# Nanobody mutations at the surface of a DUF503 protein

The target was a DUF503 domain-containing protein from Planctomycetota.

Target sequence: MVVGILRIKLLLRGCHSLKEKRRILRSLKDQIRGKFGVSVAETDSQDSWQTAEIGVAVVGSESPFVYDVLTTISNFTRLFRGAEVCDCRTEVVEPEPD

Starting nanobody sequence: QVQLVESGGGLVQAGGSLRLSCAASGRTSSLKAMGWFRRAPGKEREFVATISLVLDIPFYTDSVKGRFTISRDHAKNTVSLQMNSLRPEDTAVYYCAAAKSLYAVDLEENYDYWGQGTRVTVSA

This is the structural model for those sequences.
């Protein structure tokens, strides 16, 4: 069993309000969940409407496939209209068996 | 070690449709993405569409969303680009490309194999 983690930092250049930020991020998260069937959450602690961070988690059986899933989500996010990817960090871990 | 052969280019009137195909042969089991780039006269080659061969997830540049559809035939190692509602600005040489990696599928430098290109001309 492997767990994949993807952290994406976003710049919302065309965003001019907190309400607009919430709308953009809701759209992005819903599309990622719908297309890939993964866990997605906002993990941003900043109060700026021009920046955001989302986290993605996935469980799989093999590390290469989990990396491919996370990389595909990264490509989807980079091509999403309304947000610019500033940073992507991928981690795949194999929890210790007991 | 991978060859890509495009077909389906030609001359079409604005508003018309055209279907491009790309057949991959050779050591195709290593491929993770296949797609299309295009070069208009006097411009740099630009991303059009690609499909993840791992997840069958398509990606498109903004100017073609809703008009172009990329699809794949598993049995034939073939990727097709259905181009609808064509405009004169779609006139270009279209190149099939394939990559062993899914990293940044919209950047041409990440593609390992290229076809010779097929010309598409859209008349007003």
């Amino acid at each position: 069993m492997v767990v994949g983690i993807l952290r994406i930092k976003l710049l919302l250049r065309g965003c001019h309000s907190l309400k607009e930020k919430r709308r953009i991020l809701r759209s992005l998260k819903d599309q990622i969940r719908g297309k890939f069937g993964v866990s997605v959450a906002e993990t941003d602690s900043q109060d700026s409407w021009q920046t955001a961070e989302i986290g993605v988690a996935v469980v799989g059986s093999e590390s290469p496939f989990v990396y491919d899933v996370l990389t595909t989500i990264s490509n989807f996010t980079r091509l999403f209209r309304g947000a610019e990817v500033c940073d992507c960090r991928t981690e795949v871990v194999e929890p210790e068996p007991d | 070690q991978v060859q890509l052969v495009e077909s389906g280019g030609g001359l079409v009137q604005a508003g018309g449709s055209l279907r491009l195909s790309c057949a991959a042969s050779g050591r195709t089991s290593s491929l993770k993405a296949m797609g299309w780039f295009r070069r208009a006269p006097g411009k740099e080659r630009e991303f059009v569409a690609t499909i993840s061969l791992v997840l069958d997830i398509p990606f498109y540049t903004d100017s073609v969303k809703g008009r172009f559809t990329i699809s794949r035939d598993h049995a034939k190692n073939t990727v097709s680009l259905q181009m609808n509602s064509l405009r004169p600005e779609d006139t270009a040489v279209y190149y099939c490309a394939a990559a062993k990696s899914l990293y940044a599928v919209d950047l041409e430098e990440n593609y390992d194999y290229w076809g010779q290109g097929t010309r598409v001309t859209v008349s007003a």

All structures and effects on binding described here were computed, not measured.

## Round 1: Ala104→Tyr

Ala104→Tyr, in the binder's CDR3 (numbered sequentially along the chain), was predicted to be beneficial. Alanine had made only a backbone hydrogen bond to target Asn75. Tyrosine kept that bond and also packed against target Arg78, suggesting that its ring covered surface a methyl group could not reach. This variant became the baseline, the design against which the next mutation was compared.

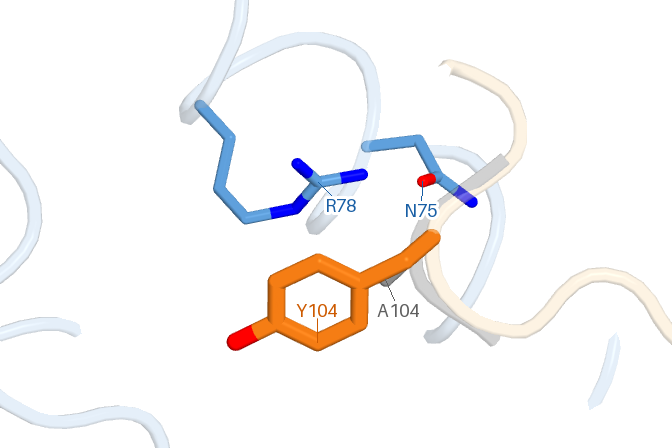
Ala104→Tyr beside target Asn75 and Arg78, with the old side chain in gray, the new one in orange and target residues in blue. Only one of the repeated predictions is pictured each time, with dashes for its possible hydrogen bonds; the text follows the consensus of the predictions, so the two can differ.

## Round 2: Phe59→Ile

In CDR2, Phe59→Ile was predicted to be neutral. Phenylalanine had lain against target Thr72, Asn75, Phe76 and Leu79, whereas isoleucine reached only Asn75 and Leu79. Binder Ile57 also lost contact with Thr72, while framework Phe47 gained contact with Leu79. A smaller hydrophobic residue seemed adequate, but the baseline kept Phe59.

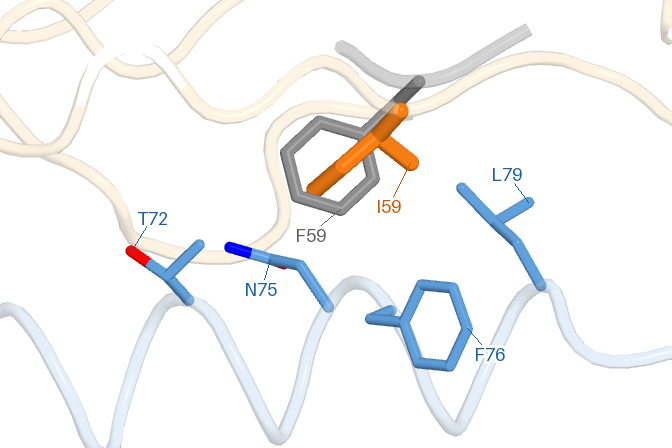
Phe59→Ile with target Thr72, Asn75, Phe76 and Leu79.

## Round 3: Ile57→Phe

The CDR2 mutation Ile57→Phe outperformed the baseline in silico. Isoleucine had touched target Phe36 and Thr72, and phenylalanine extended this to Lys35 and Phe76. The larger ring probably fitted this partly aromatic, helical surface more fully. Phe57 was carried forward alongside Tyr104.

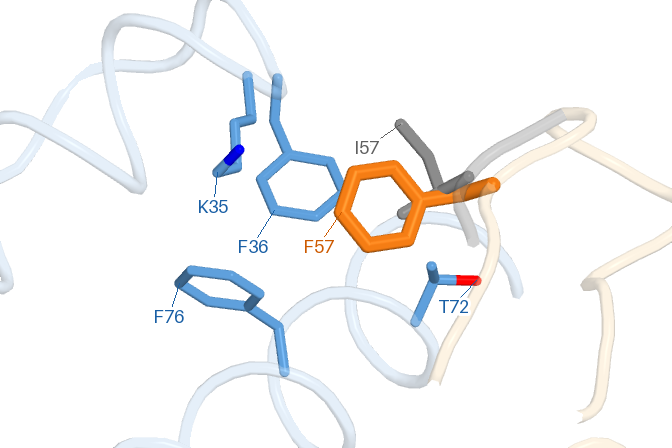
Ile57→Phe with target Lys35, Phe36, Thr72 and Phe76.

## Round 4: Phe57→Lys

Phe57→Lys ranked far lower and was discarded. The complex could not be modelled with confidence, so lysine's contacts were unknown. Plausibly, the cost came from removing the ring that met target Phe36 and Phe76 and bringing a positive charge toward that greasy patch and the adjacent Lys35.

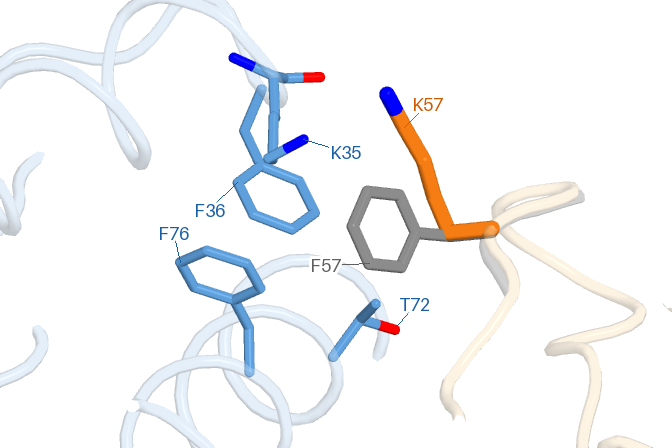
Phe57→Lys laid onto the baseline pose, with target Lys35, Phe36, Thr72 and Phe76.

## Round 5: Phe59→Arg

Phe59→Arg was predicted to be strongly deleterious, and Phe59 stayed. No reliable placement of the binder emerged. Since isoleucine had been tolerated, losing the ring was unlikely to be the whole cause. More likely, a long, charged side chain was ill suited to the surface around target Phe76 and Leu79.

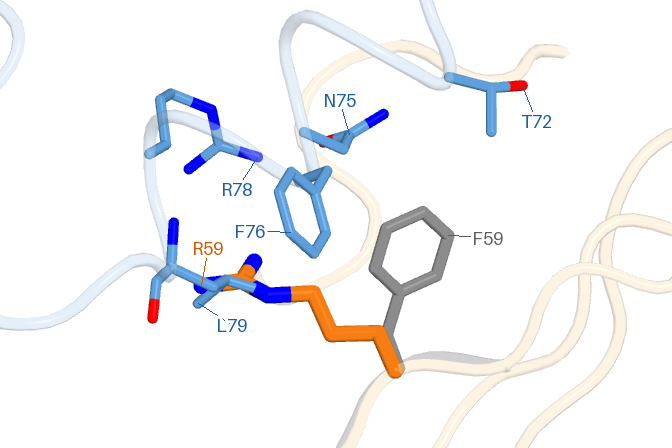
Phe59→Arg superimposed on the baseline pose, with target Thr72, Asn75, Phe76, Arg78 and Leu79.

## Round 6: Phe57→Asp

Phe57→Asp underperformed by a wide margin in silico and was dropped. As with lysine, the model gave no trustworthy arrangement of the complex. An acid might in principle have paired with target Lys35, but the poor results with both charges suggested that position 57 depended on nonpolar packing.

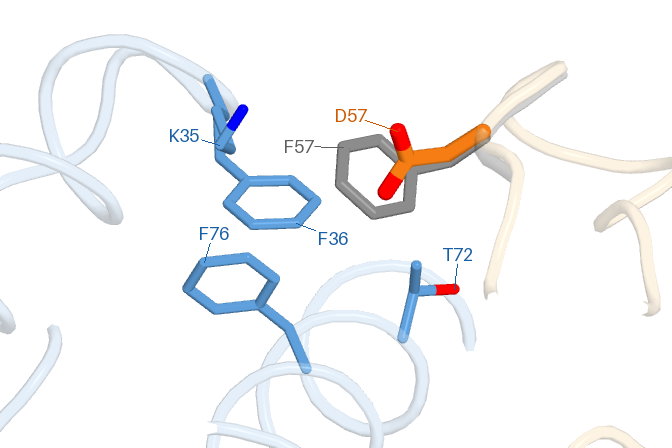
Phe57→Asp laid onto the baseline pose, with target Lys35, Phe36, Thr72 and Phe76.

## Round 7: Tyr104→His

Back in CDR3, Tyr104→His ranked about level with the baseline. Histidine rested against target Arg78 as tyrosine had, so a smaller, more polar ring apparently did the same job. Tyr104 was retained.

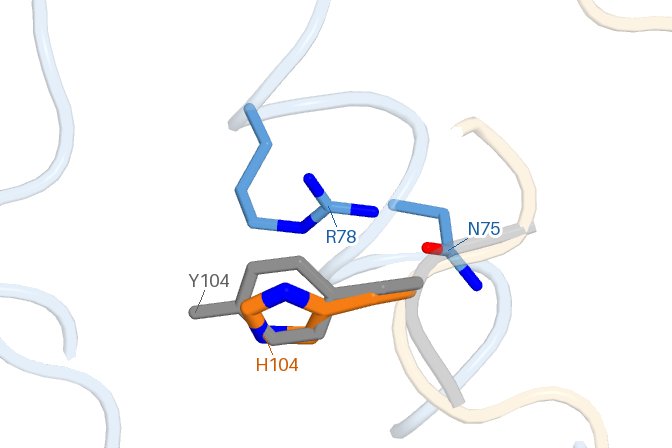
Tyr104→His near target Asn75 and Arg78.

## Round 8: Phe57→Val

Phe57→Val ranked lower, though less drastically than the charged replacements. Valine still met target Phe36 and Thr72 but no longer reached Lys35 or Phe76. A salt bridge from binder framework Asp62 to Arg81, in a target loop, also disappeared. Valine's footprint matched that of isoleucine, supporting the idea that reach mattered as well as hydrophobicity. Phe57 remained.

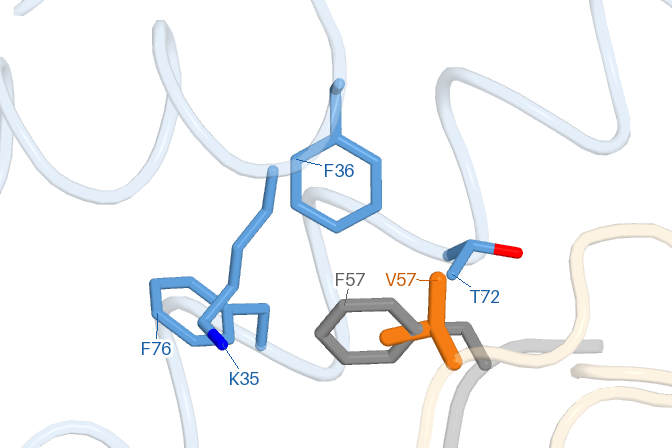
Phe57→Val with target Lys35, Phe36, Thr72 and Phe76.

## Round 9: Lys32→Pro

The CDR1 mutation Lys32→Pro was predicted to be deleterious and was not kept. Lysine had packed against target Asp68 and formed a salt bridge with it, whereas proline made no consistent contact. Binder Leu55 also lost touch with target Phe36. The missing charge pair was a likely cause, although proline might also have distorted the backbone.

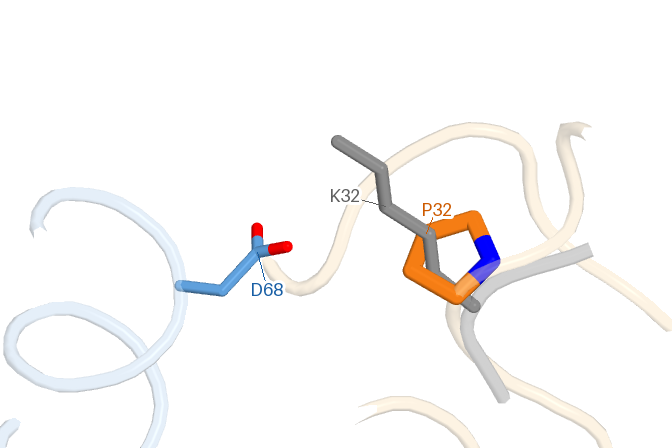
Lys32→Pro beside target Asp68.

## Round 10: Asp106→Glu

Asp106→Glu, in CDR3, left the ranking essentially unchanged. Glutamate preserved the salt bridge to target Arg78 but gave up aspartate's packing against Leu79, and binder Asp62 lost its bridge to target Arg81. Neither lost contact therefore appeared essential. The baseline kept Asp106.

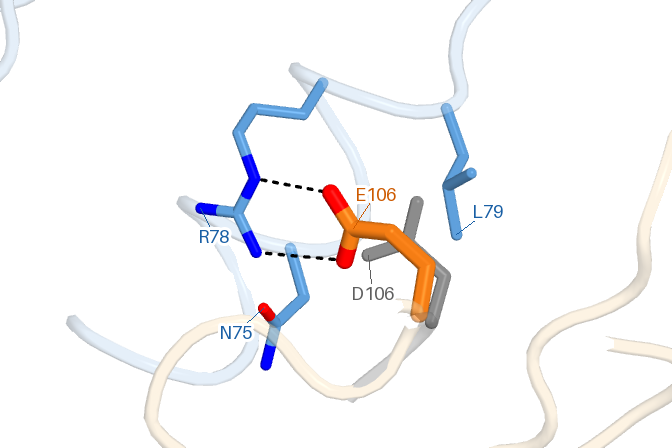
Asp106→Glu with target Asn75, Arg78 and Leu79.

## Round 11: Ser52→Ala

Ser52→Ala, in CDR2, ranked higher and joined the baseline. Serine had formed a hydrogen bond with target Thr72, which alanine only grazed, and binder Leu55 lost its packing against target Phe65 and Thr72. These losses did not explain the gain. One possibility was that stripping water from the serine hydroxyl had cost more than its hydrogen bond repaid.

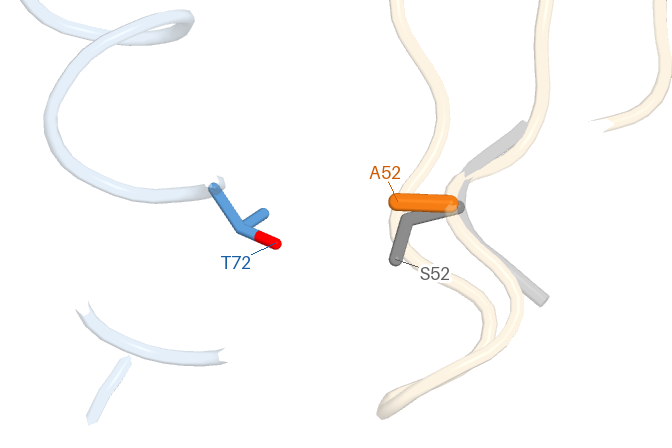
Ser52→Ala beside target Thr72.

## Round 12: Tyr104→Phe

The prediction for Tyr104→Phe was neutral, so Tyr104 stayed. Both rings leaned on target Arg78. Because the two residues differ only by a hydroxyl, the comparison suggested that this group contributed little.

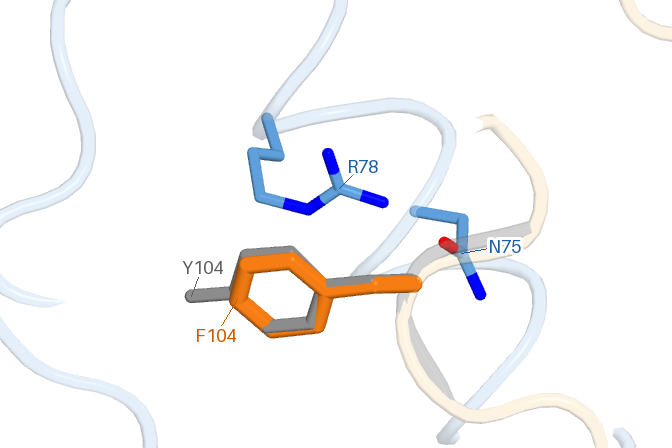
Tyr104→Phe near target Asn75 and Arg78.

## Round 13: Leu55→Trp

With Leu55→Trp in CDR2, the design ranked far lower. Leucine had contacted target Phe36 and Val69, and tryptophan kept both while adding Phe65, so the contacts alone did not account for the drop. The bulky indole may have fitted poorly or disturbed neighboring CDR2 residues. Leu55 was retained.

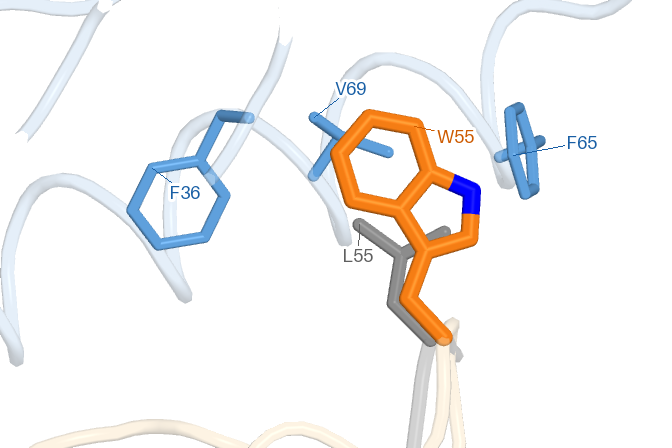
Leu55→Trp with target Phe36, Phe65 and Val69.

## Round 14: Tyr104→His

Tyr104→His, now in a baseline carrying Ala52, was again predicted to be neutral. Histidine maintained the packing against target Arg78 and showed a backbone hydrogen bond to Asn75 that tyrosine lacked in this baseline. That bond brought no evident advantage, and the mutation was not adopted.

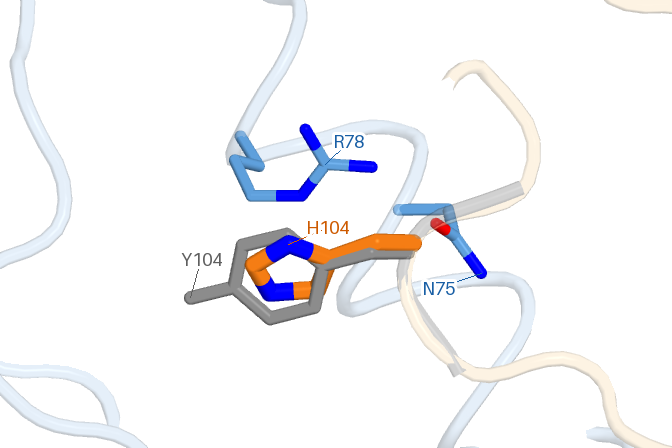
Tyr104→His with target Asn75 and Arg78.

## Round 15: Ala52→Asn

Ala52→Asn underperformed in silico, leaving Ala52 in place. Asparagine restored a hydrogen bond to target Thr72, and binder Leu55 regained target Phe65 and Thr72. Serine had shown the same pattern, and both ranked below alanine despite their extra contacts. The position seemed to prefer a small, nonpolar side chain.

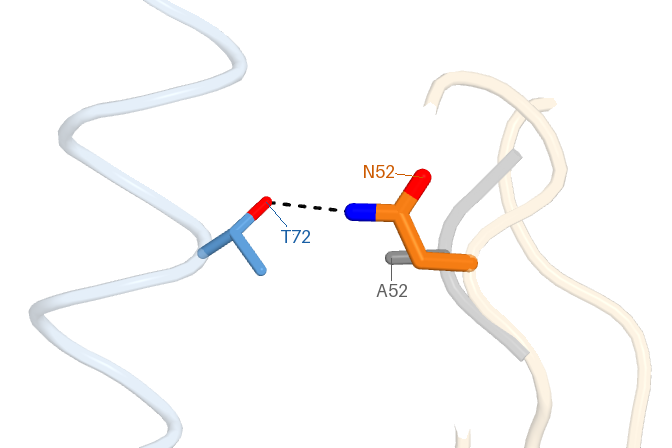
Ala52→Asn beside target Thr72.

## Round 16: Val105→Ile

In CDR3, Val105→Ile performed on a par with the baseline in silico. Both residues packed against target Asn75 and hydrogen-bonded to it through the backbone. The extra methylene found no new partner, which fitted the unchanged ranking, and Val105 stayed.

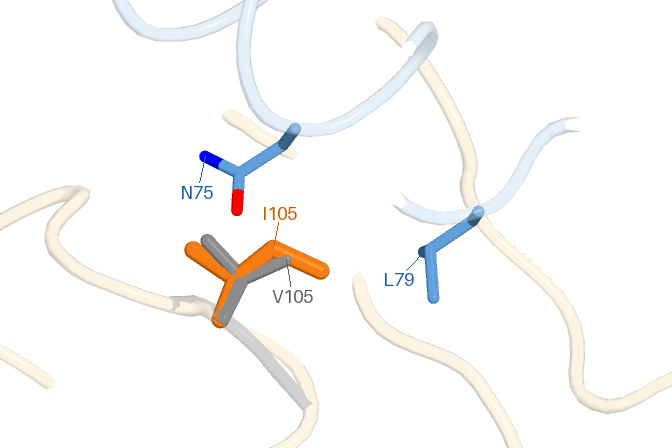
Val105→Ile with target Asn75 and Leu79.

## Round 17: Asp106→Gln

Asp106→Gln was predicted to be deleterious and was set aside. Glutamine touched target Leu79, but the salt bridge to Arg78 was gone. Glutamate, nearly the same size as glutamine, had been tolerated in an earlier baseline, which pointed to the negative charge as the important feature.

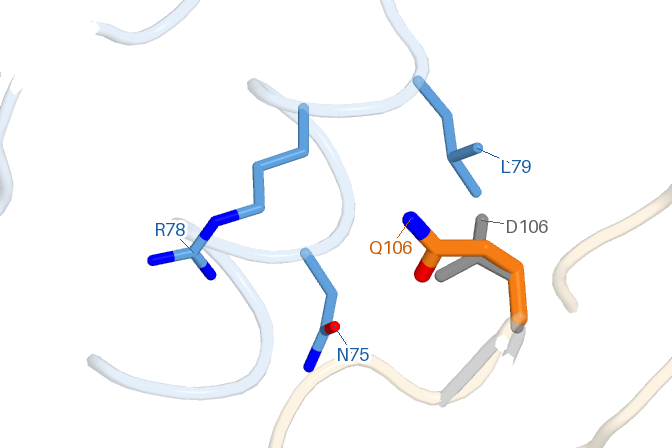
Asp106→Gln with target Asn75, Arg78 and Leu79.

## Round 18: Tyr104→Trp

Tyr104→Trp ranked about the same as the baseline, which kept its tyrosine. Tryptophan lay against target Arg78 like every other ring tried here. Unlike position 55, this site appeared to have room for an indole.

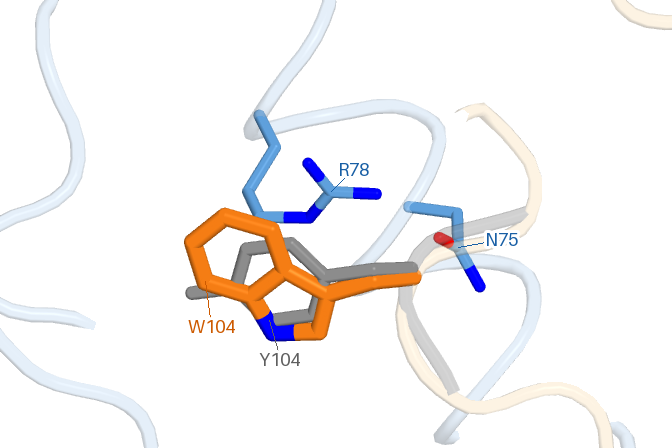
Tyr104→Trp near target Asn75 and Arg78.

## Ser52→Ala + Ile57→Phe + Ala104→Tyr

The best design overall carried Ser52→Ala + Ile57→Phe + Ala104→Tyr. It ranked far higher than the starting nanobody, and its interface was predicted with confidence.

Final sequence: QVQLVESGGGLVQAGGSLRLSCAASGRTSSLKAMGWFRRAPGKEREFVATIALVLDFPFYTDSVKGRFTISRDHAKNTVSLQMNSLRPEDTAVYYCAAAKSLYYVDLEENYDYWGQGTRVTVSA

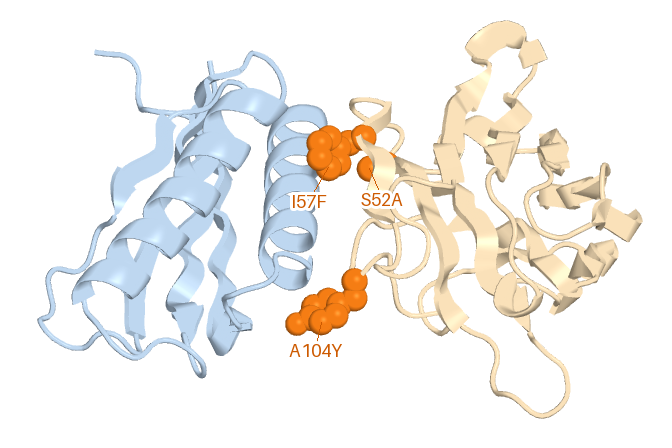
The whole final complex, with the target in pale blue, the binder in pale orange and the side chains of binder Ala52, Phe57 and Tyr104 as orange spheres.

## What the predictions favored

The predictions favored a hydrophobic CDR2 set against the target's helical surface. Binder position 57 did best with phenylalanine, which spanned target Lys35, Phe36, Thr72 and Phe76. Position 59 accepted phenylalanine or isoleucine against target Asn75 and Leu79, position 55 suited leucine beside target Phe36 and Val69, and position 52 preferred alanine.

Around this patch, the models favored complementary charges: binder Lys32 opposite target Asp68, and an acid at binder position 106 opposite target Arg78. That arginine also supported a ring at position 104, where all the aromatic residues ranked alike. Valine or isoleucine served at position 105, whose backbone bonded to target Asn75. Binder Val54 and Leu102 also lay in the interface but were never varied.

The changes to avoid most were a charge at binder position 57 or 59 and tryptophan at 55. Smaller aliphatic residues at 57, polar residues at 52, proline at 32, alanine at 104 and a neutral amide at 106 were also disfavored. Added contacts alone did not guarantee a higher ranking, as the size and polarity of each side chain apparently had to suit its site.